# Mutating a nanobody against the thioesterase YigI

The target is the medium/long-chain acyl-CoA thioesterase YigI from Betaproteobacteria, possibly a single domain of it.

Target sequence: MTPTTDSTAGDDTGRAPAPTAVAGVPEGFTVMRMPTNPFVDGVGPLYGRLDGERFVLGIRIEKRHCNPGGTCHGGMIMTLSDMLLLMGSNIEGGVNRYFTTVNVTCDFIGPAHEGDWVEGRMQVLRVARSLVFAQGLFTAGDAMVARCSGILKPVSEPDPRYDGRRYFTG

Starting nanobody: QVQLVESGGGLVQAGDSLRLSCAASGRTDDVTTMGWFRQAPGKERERVASIHLLTGRIDYADSVKGRFTISRDNAKRTLYLQMNTLKPEDTAVYYCAAYAGIFNNYWGQGTQVTVSS

Backbone model:
């Protein structure tokens, strides 16, 4: 049983089918295809989808992300915050550059637990000459997990490798 | 809250042009992206064109590239879609959308575009 169509690849005839739900991953999310990042590879996979023009970051919290007792480590939430803001700036904002993080601030509002599906949403606040300002929110279901803000410094020229719309399948 | 009102739809023949307008009113100060979407009968709503208001990035669906042009007039808070060389496949209800803050998405009621062969 799949949450989308029948469990087969339904559109073989020259177009990949709509993304099939991955077990344990909500409909519409696919694994993010980012430029190689060894740190992110070590904590991932990270998932993403577009809801119209909205980027939504997703991740299943696993034991390896957690403190003893099963709550997601604050440092892991900080990592997700950094990734949310830089990816969203390329995906929603079209900045399409490599970033150095100048600042990430995170308020830990409520816990995320092992097994939770955590989603992040963000907004570009301002694109200045040498800086991008952004903010974000993380939820687990209806529960607020964290809010974040950040300042990113683009440190490359625009490059197709950082075109955020290419981070998804297709 | 943001209110969006589309206009400019109608019945035209293949090869004709139309210009859609979307007037935005209300609290528009945190709108970062606007776009045009369309939905044909029996199909999912799809993006036609969008513009990020802070960076100026414009995206088009492949099916309309070279024929449609999105633009905006900031003073009038109006988004436009110039649709040239219309095809029967462009027949749909066209919706204006605005994306504000982190969570708020606003949609117009839509305007019908019908292109006869």
């Amino acid at each position: 049983m799949t949450p989308t169509t029948d469990s087969t690849a339904g559109d073989d005839t020259g177009r990949a089918p709509a993304p099939t739900a991955v077990a344990g991953v909500p409909e519409g999310f696919t694994v993010m295809r980012m430029p190689t990042n060894p740190f992110v590879d070590g904590v991932g996979p990270l998932y993403g989808r577009l809801d119209g023009e909205r980027f939504v970051l997703g991740i299943r919290i696993e034991k390896r992300h957690c403190n003893p007792g099963g709550t997601c480590h604050g440092g892991m939430i900080m990592t997700l915050s950094d990734m949310l803001l830089l990816m969203g700036s390329n995906i929603e904002g079209g900045v399409n550059r490599y970033f150095t993080t100048v600042n990430v601030t995170c308020d830990f509002i409520g816990p995320a637990h092992e097994g939770d599906w955590v989603e992040g949403r963000m907004q570009v606040l301002r694109v200045a000459r040498s800086l991008v300002f952004a903010q974000g929110l993380f939820t687990a279901g209806d529960a607020m997990v964290a809010r974040c803000s950040g300042i990113l410094k683009p440190v490359s020229e625009p490059d197709p490798r950082y075109d955020g719309r290419r981070y998804f399948t297709g | 809250q943001v209110q969006l009102v589309e206009s400019g739809g109608g019945l035209v023949q293949a090869g004709d042009s139309l210009r859609l307008s979307c007037a935005a009113s209300g609290r528009t100060d945190d709108v970062t992206t606007m776009g045009w979407f369309r939905q044909a009968p029996g199909k999912e709503r799809e993006r036609v064109a969008s513009i990020h208001l802070l960076t100026g990035r414009i995206d088009y669906a492949d099916s309309v590239k070279g024929r449609f042009t999105i633009s905006r007039d900031n003073a009038k808070r109006t988004l436009y879609l110039q649709m040239n060389t219309l095809k029967p496949e462009d027949t749909a209800v066209y919706y204006c959308a605005a994306y504000a803050g982190i969570f708020n998405n606003y949609w117009g009621q839509g305007t019908q575009v019908t292109v006869s062969s």

Residues are numbered sequentially along each chain, without an antibody numbering scheme. All structures and outcomes here are computed predictions, and none is an experimental measurement.

On the target, the site includes a charged turn and strand from Asp51 to Arg54, and strands carrying Arg121 to Val127 and Gln135 to Leu137. Beside these lie a helix end and loop from Ile91 to Asn96, along with Asp163 and Arg165. The nanobody's CDR3 covers Arg54 and the strands, while CDR2 runs from Glu53 past Gly93 to Arg165. Each trial is compared with the parent sequence, the best design up to that point.

## Trial 1

The nanobody's Tyr99 goes to Phe and Ile102 to Ser, both in CDR3. The variant comes out far behind in the prediction, with no reliable binding pose. In the parent, Tyr99 hydrogen-bonds to the backbone of target Glu53, and Ile102 lies across the target strands, including Met122 and Leu137. The mutations remove a hydroxyl and a hydrophobic patch together, so either could be responsible.

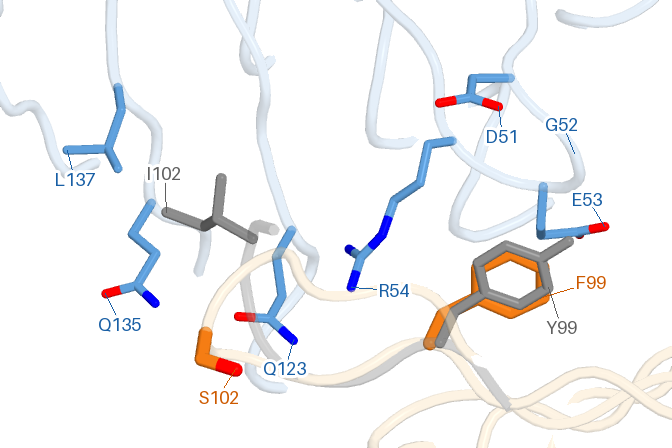
Tyr99 to Phe and Ile102 to Ser near target Glu53, Arg54 and Leu137, with old side chains gray, new ones orange and target residues blue. Here and below, any dashes link polar atoms that lie close in one sampled model; the text follows the consensus of the predictions, so the two can differ.

## Trial 2

Thr55 to Leu in CDR2, paired with Tyr99 to His, falls far behind in the prediction. No dependable placement emerges. The parent's Thr55 hydrogen-bonds to the backbone of target Gly93, which a leucine side chain cannot do, and histidine may be too short to replace Tyr99 against target Glu53.

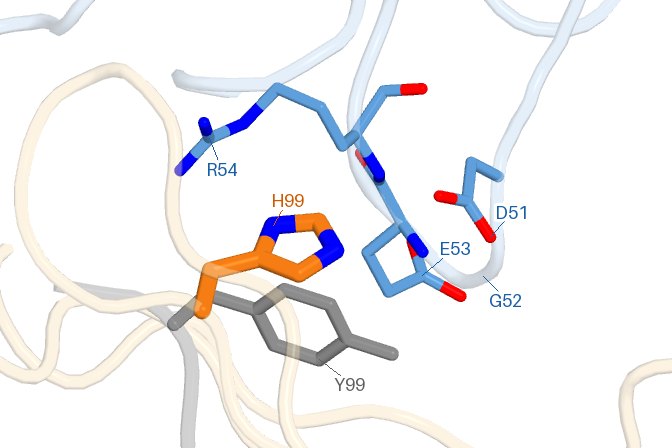
Tyr99 to His beside target Gly52, Glu53 and Arg54.

## Trial 3

With Leu54 to Met in CDR2 and Ile102 to Val, the nanobody comes out behind in the prediction. Met54 keeps target Val124 and Leu125 and adds Arg126, while the shorter Val102 loses target Gly136. The nanobody's His52 gains a hydrogen bond to target Glu92, but Thr55 stops packing against Gly93. These mixed changes offer no clear cause.

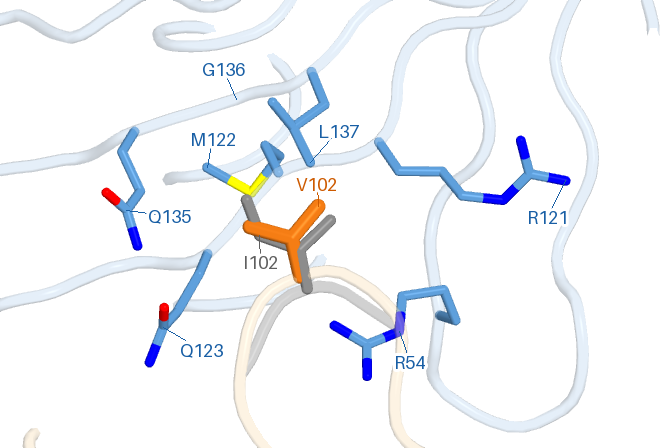
Ile102 to Val among target Arg121, Met122, Gly136 and Leu137.

## Trial 4

This trial takes Thr33 to Pro in CDR1 and Gly101 to Asp in CDR3. The prediction puts it far behind and leaves its position uncertain. The parent's Thr33 rests on target Glu53, and the Gly101 backbone hydrogen-bonds to target Arg54. Both replacements restrict backbone geometry, which may outweigh any attraction between aspartate and arginine.

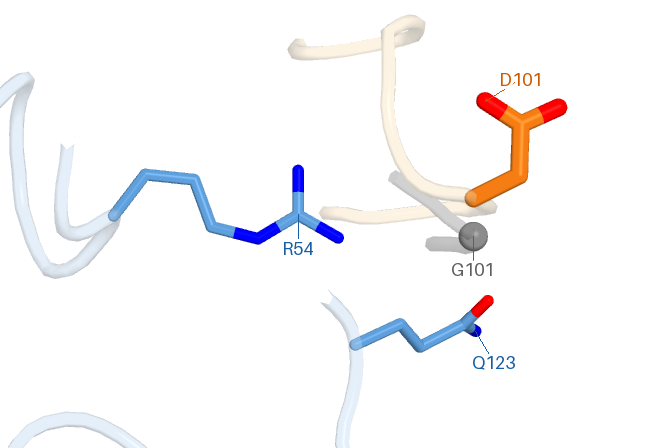
Gly101 to Asp near target Arg54 and Gln123.

## Trial 5

Arg57 to Trp in CDR2 and Asn104 to Trp in CDR3 come out far behind in the prediction. The complex has no trustworthy pose. In the parent, Arg57 forms a salt bridge with target Asp163 and a hydrogen bond to the Asn90 backbone, while the Asn104 backbone bonds to target Arg54. Either bulky ring might be hard to accommodate.

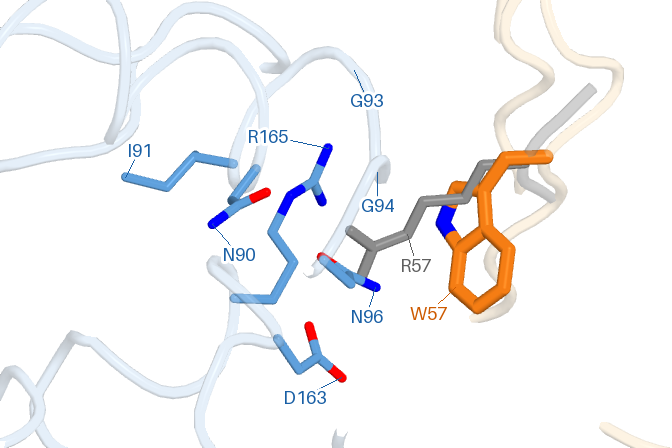
Arg57 to Trp, overlaid on the parent's pose, near target Asn90, Gly94, Asp163 and Arg165.

## Trial 6

Ile102 goes to His and its neighbor Phe103 to Thr. This pair lands far behind in the prediction, without a settled pose. Both original side chains cover target Leu137 and Arg121, so making them polar plausibly weakens a hydrophobic patch.

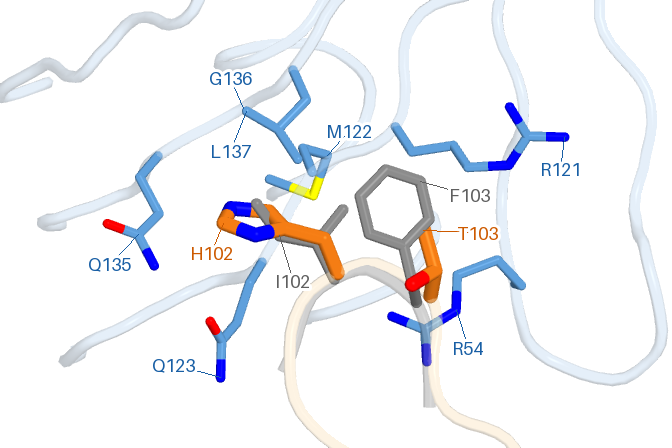
Ile102 to His and Phe103 to Thr by target Arg121, Met122 and Leu137.

## Trial 7

Leu54 to Ile together with Tyr99 to Phe comes out behind in the prediction. Ile54 trades target Leu125 for Arg126. Phe99 still touches target Gly52 and Glu53, but loses the hydrogen bond to Glu53 and the packing against Arg54. Since Phe99 retains a pose here, Ser102 becomes the likelier cause of the larger drop in trial 1.

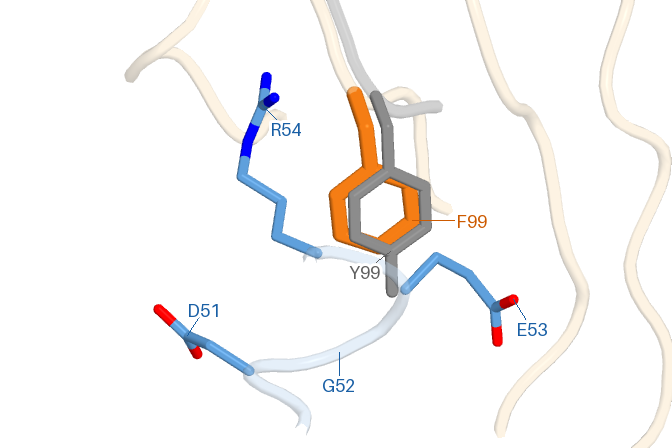
Tyr99 to Phe next to target Gly52, Glu53 and Arg54.

## Trial 8

The mutations are Gly101 to Leu and Asn104 to Ile, and the prediction places them far behind. Leu101 reaches target Gln123, but the backbones of nanobody residues 101 and 102 both lose their hydrogen bonds to target Arg54. Ile104 keeps its own. A side chain at 101 may reshape the loop that cradles this arginine.

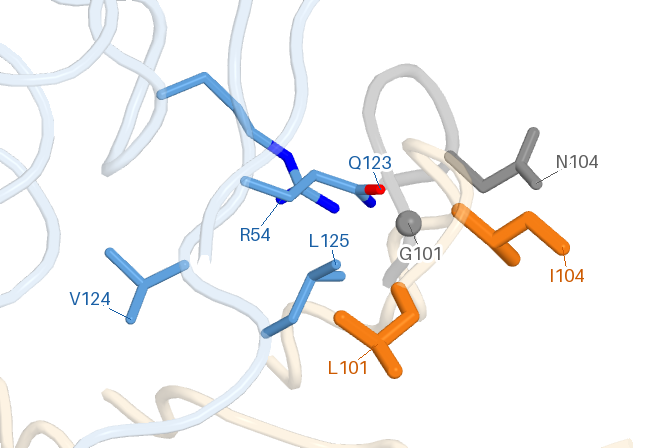
Gly101 to Leu and Asn104 to Ile near target Arg54 and Gln123.

## Trial 9

Arg57 goes to Tyr and Phe103 to Tyr. The variant comes out ahead in the prediction and becomes the parent sequence. Tyr57 lies against target Gly93 and Gly94, whose lack of side chains leaves backbone open to a flat ring. It gives up the bonds to target Asp163 and Asn90, but also removes a positive charge near Arg165. Tyr103 keeps target Arg121 and Leu137, and His52 now touches target Val124. Contacts change more at 57, though neither mutation is tested alone.

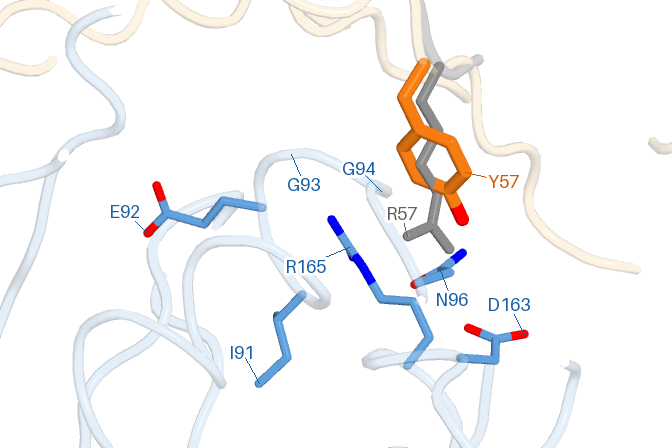
Arg57 to Tyr beside target Gly93, Gly94, Asp163 and Arg165.

## Trial 10

Gly101 to Ala and Ile102 to Leu leave the design far behind in the prediction. Modest as both mutations are, no reliable pose remains. The loop bonding to target Arg54 may need glycine's backbone freedom, or the target strands may suit isoleucine's branching better than leucine's.

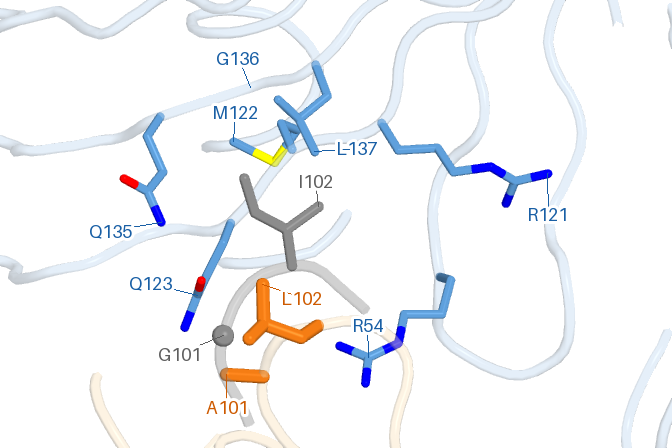
Gly101 to Ala and Ile102 to Leu near target Arg54, Arg121 and Leu137.

## Trial 11

Tyr99 to Trp with Ile102 to Met comes out far behind in the prediction. Trp99 covers the same target residues as tyrosine but lacks its hydrogen bond to Glu53. Met102 keeps its predecessor's contacts and adds target Met122. Elsewhere, the nanobody's Phe37 loses target Glu53 and Thr55 loses Val127. These losses may contribute, but hardly explain so large a drop.

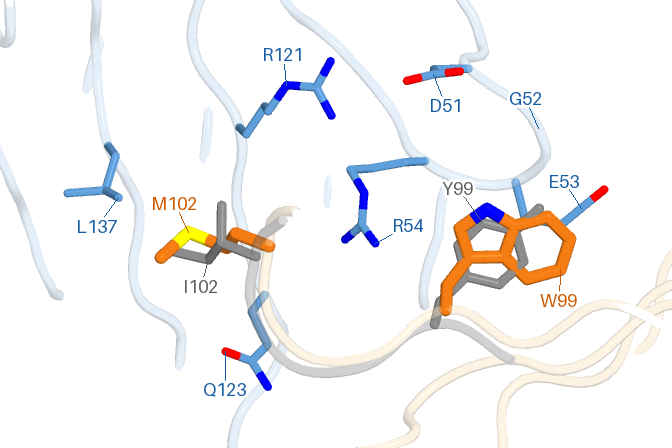
Tyr99 to Trp and Ile102 to Met by target Glu53, Arg54, Arg121 and Leu137.

## Trial 12

Asp30 goes to Val in CDR1 and Ile102 to Ser. In the prediction they finish far behind, and the nanobody cannot be placed with confidence. Asp30 only grazes target Gln123 in the parent, so suspicion falls on the small, polar Ser102, as in trial 1.

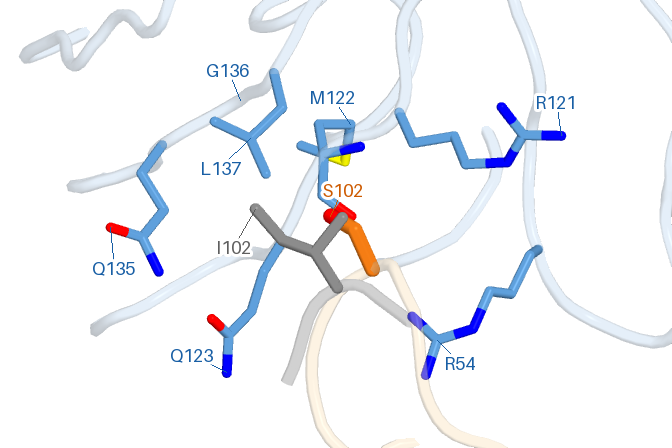
Ile102 to Ser, overlaid on the parent's pose, near target Arg121, Gly136 and Leu137.

## Trial 13

Asp59 to Leu in CDR2, combined with Ile102 to Tyr, comes out behind in the prediction. Leu59 packs against target Arg165, which Asp59 only brushes in this parent, but offers no complementary charge. Tyr102 adds a backbone hydrogen bond to target Arg121 and reaches Met122 and Gln123 while losing Gln135. The nanobody also gains hydrogen bonds from Gly101 and Asn105, so the largely richer contacts do not explain the result.

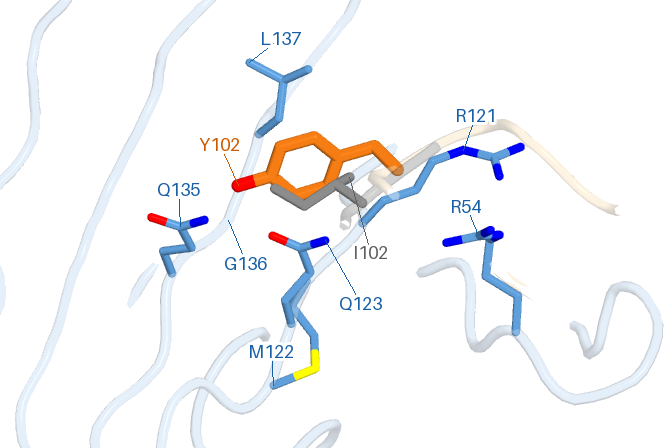
Ile102 to Tyr among target Arg121, Met122, Gln123 and Leu137.

## Trial 14

His52 goes to Lys in CDR2 and Asn105 to Asp in CDR3. The prediction puts the pair ahead, and both are carried into the parent sequence. Lys52 forms a salt bridge with target Glu53, keeping Glu92 and Gly93 but releasing Val124. Asp105 turns a hydrogen bond with target Arg54 into a salt bridge. Nearby, the nanobody's Leu54 shifts from target Leu125 to Val127. Matching the adjacent, opposite charges of Glu53 and Arg54 probably helps, though each mutation's share is unknown.

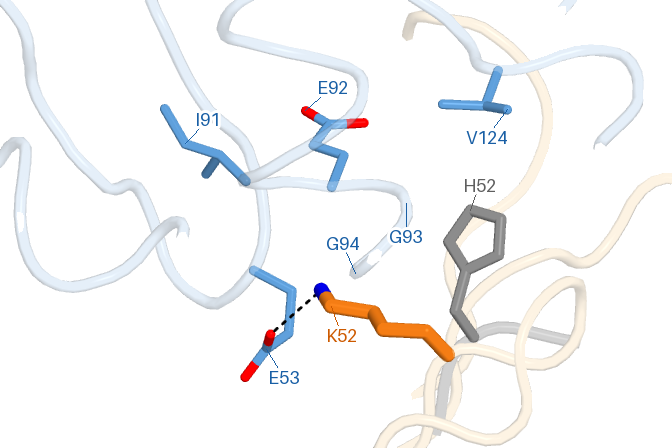
His52 to Lys near target Glu53, Glu92 and Gly93.

## Trial 15

With Leu54 to Asp and Asn104 to Thr, the variant comes out far behind in the prediction. Asp54 hydrogen-bonds to the backbone of target Val127 but loses Val124, putting a charge where leucine covered hydrophobic surface. Thr104 retains the backbone bond to target Arg54, although Asp105 no longer packs against that arginine. The mismatch at 54 is a plausible cause.

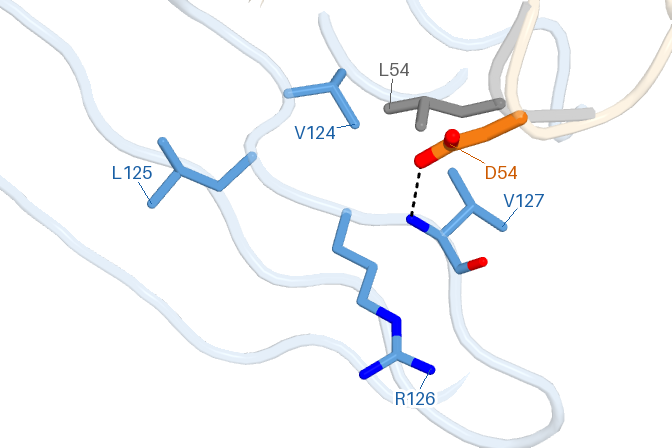
Leu54 to Asp beside target Val124 and Val127.

## The final design

The best design is the one from trial 14, carrying His52 to Lys, Arg57 to Tyr, Phe103 to Tyr and Asn105 to Asp. It comes out far ahead of the starting nanobody in the prediction, with a confidently modelled interface.

Final sequence: QVQLVESGGGLVQAGDSLRLSCAASGRTDDVTTMGWFRQAPGKERERVASIKLLTGYIDYADSVKGRFTISRDNAKRTLYLQMNTLKPEDTAVYYCAAYAGIYNDYWGQGTQVTVSS

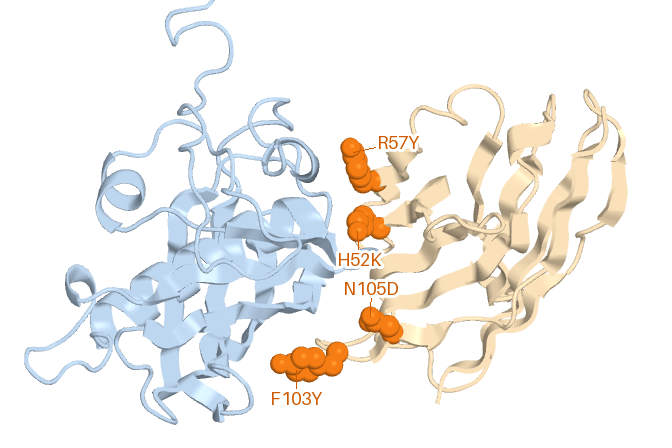
The final complex, with the target pale blue, the nanobody pale orange and side chains that differ from the start as orange spheres.

## What this target wants from a binder

Because the mutations come in pairs, preferences at single positions are inferences. The predictions favor complementary charges around target Glu53 and Arg54. Glu53 takes salt bridges from the nanobody's Lys52 and framework Arg47, and hydrogen bonds from Ser50 and Tyr99. Arg54 pairs with Asp105 and bonds to the CDR3 backbone at 100, 101, 102 and 104, with glycine preferred at 101.

On the target strands, the predictions favor hydrophobic cover: Ile102 and an aromatic residue at 103 over Arg121 and Leu137, and Leu54 over Val124 and Val127. Along the target's Gly93 and Gly94, they favor hydrogen-bonding Thr55 and neutral Tyr57, which in the final model also bonds to target Asp163. Asp59 supplies the counter-charge for target Arg165.

The predictions argue against replacing Tyr99, adding a side chain at 101, putting small polar residues at 102 or 103, or placing an acid at 54. Even conservative replacements of Ile102 appear only in variants that fall behind, and extra contacts alone do not ensure better predicted binding.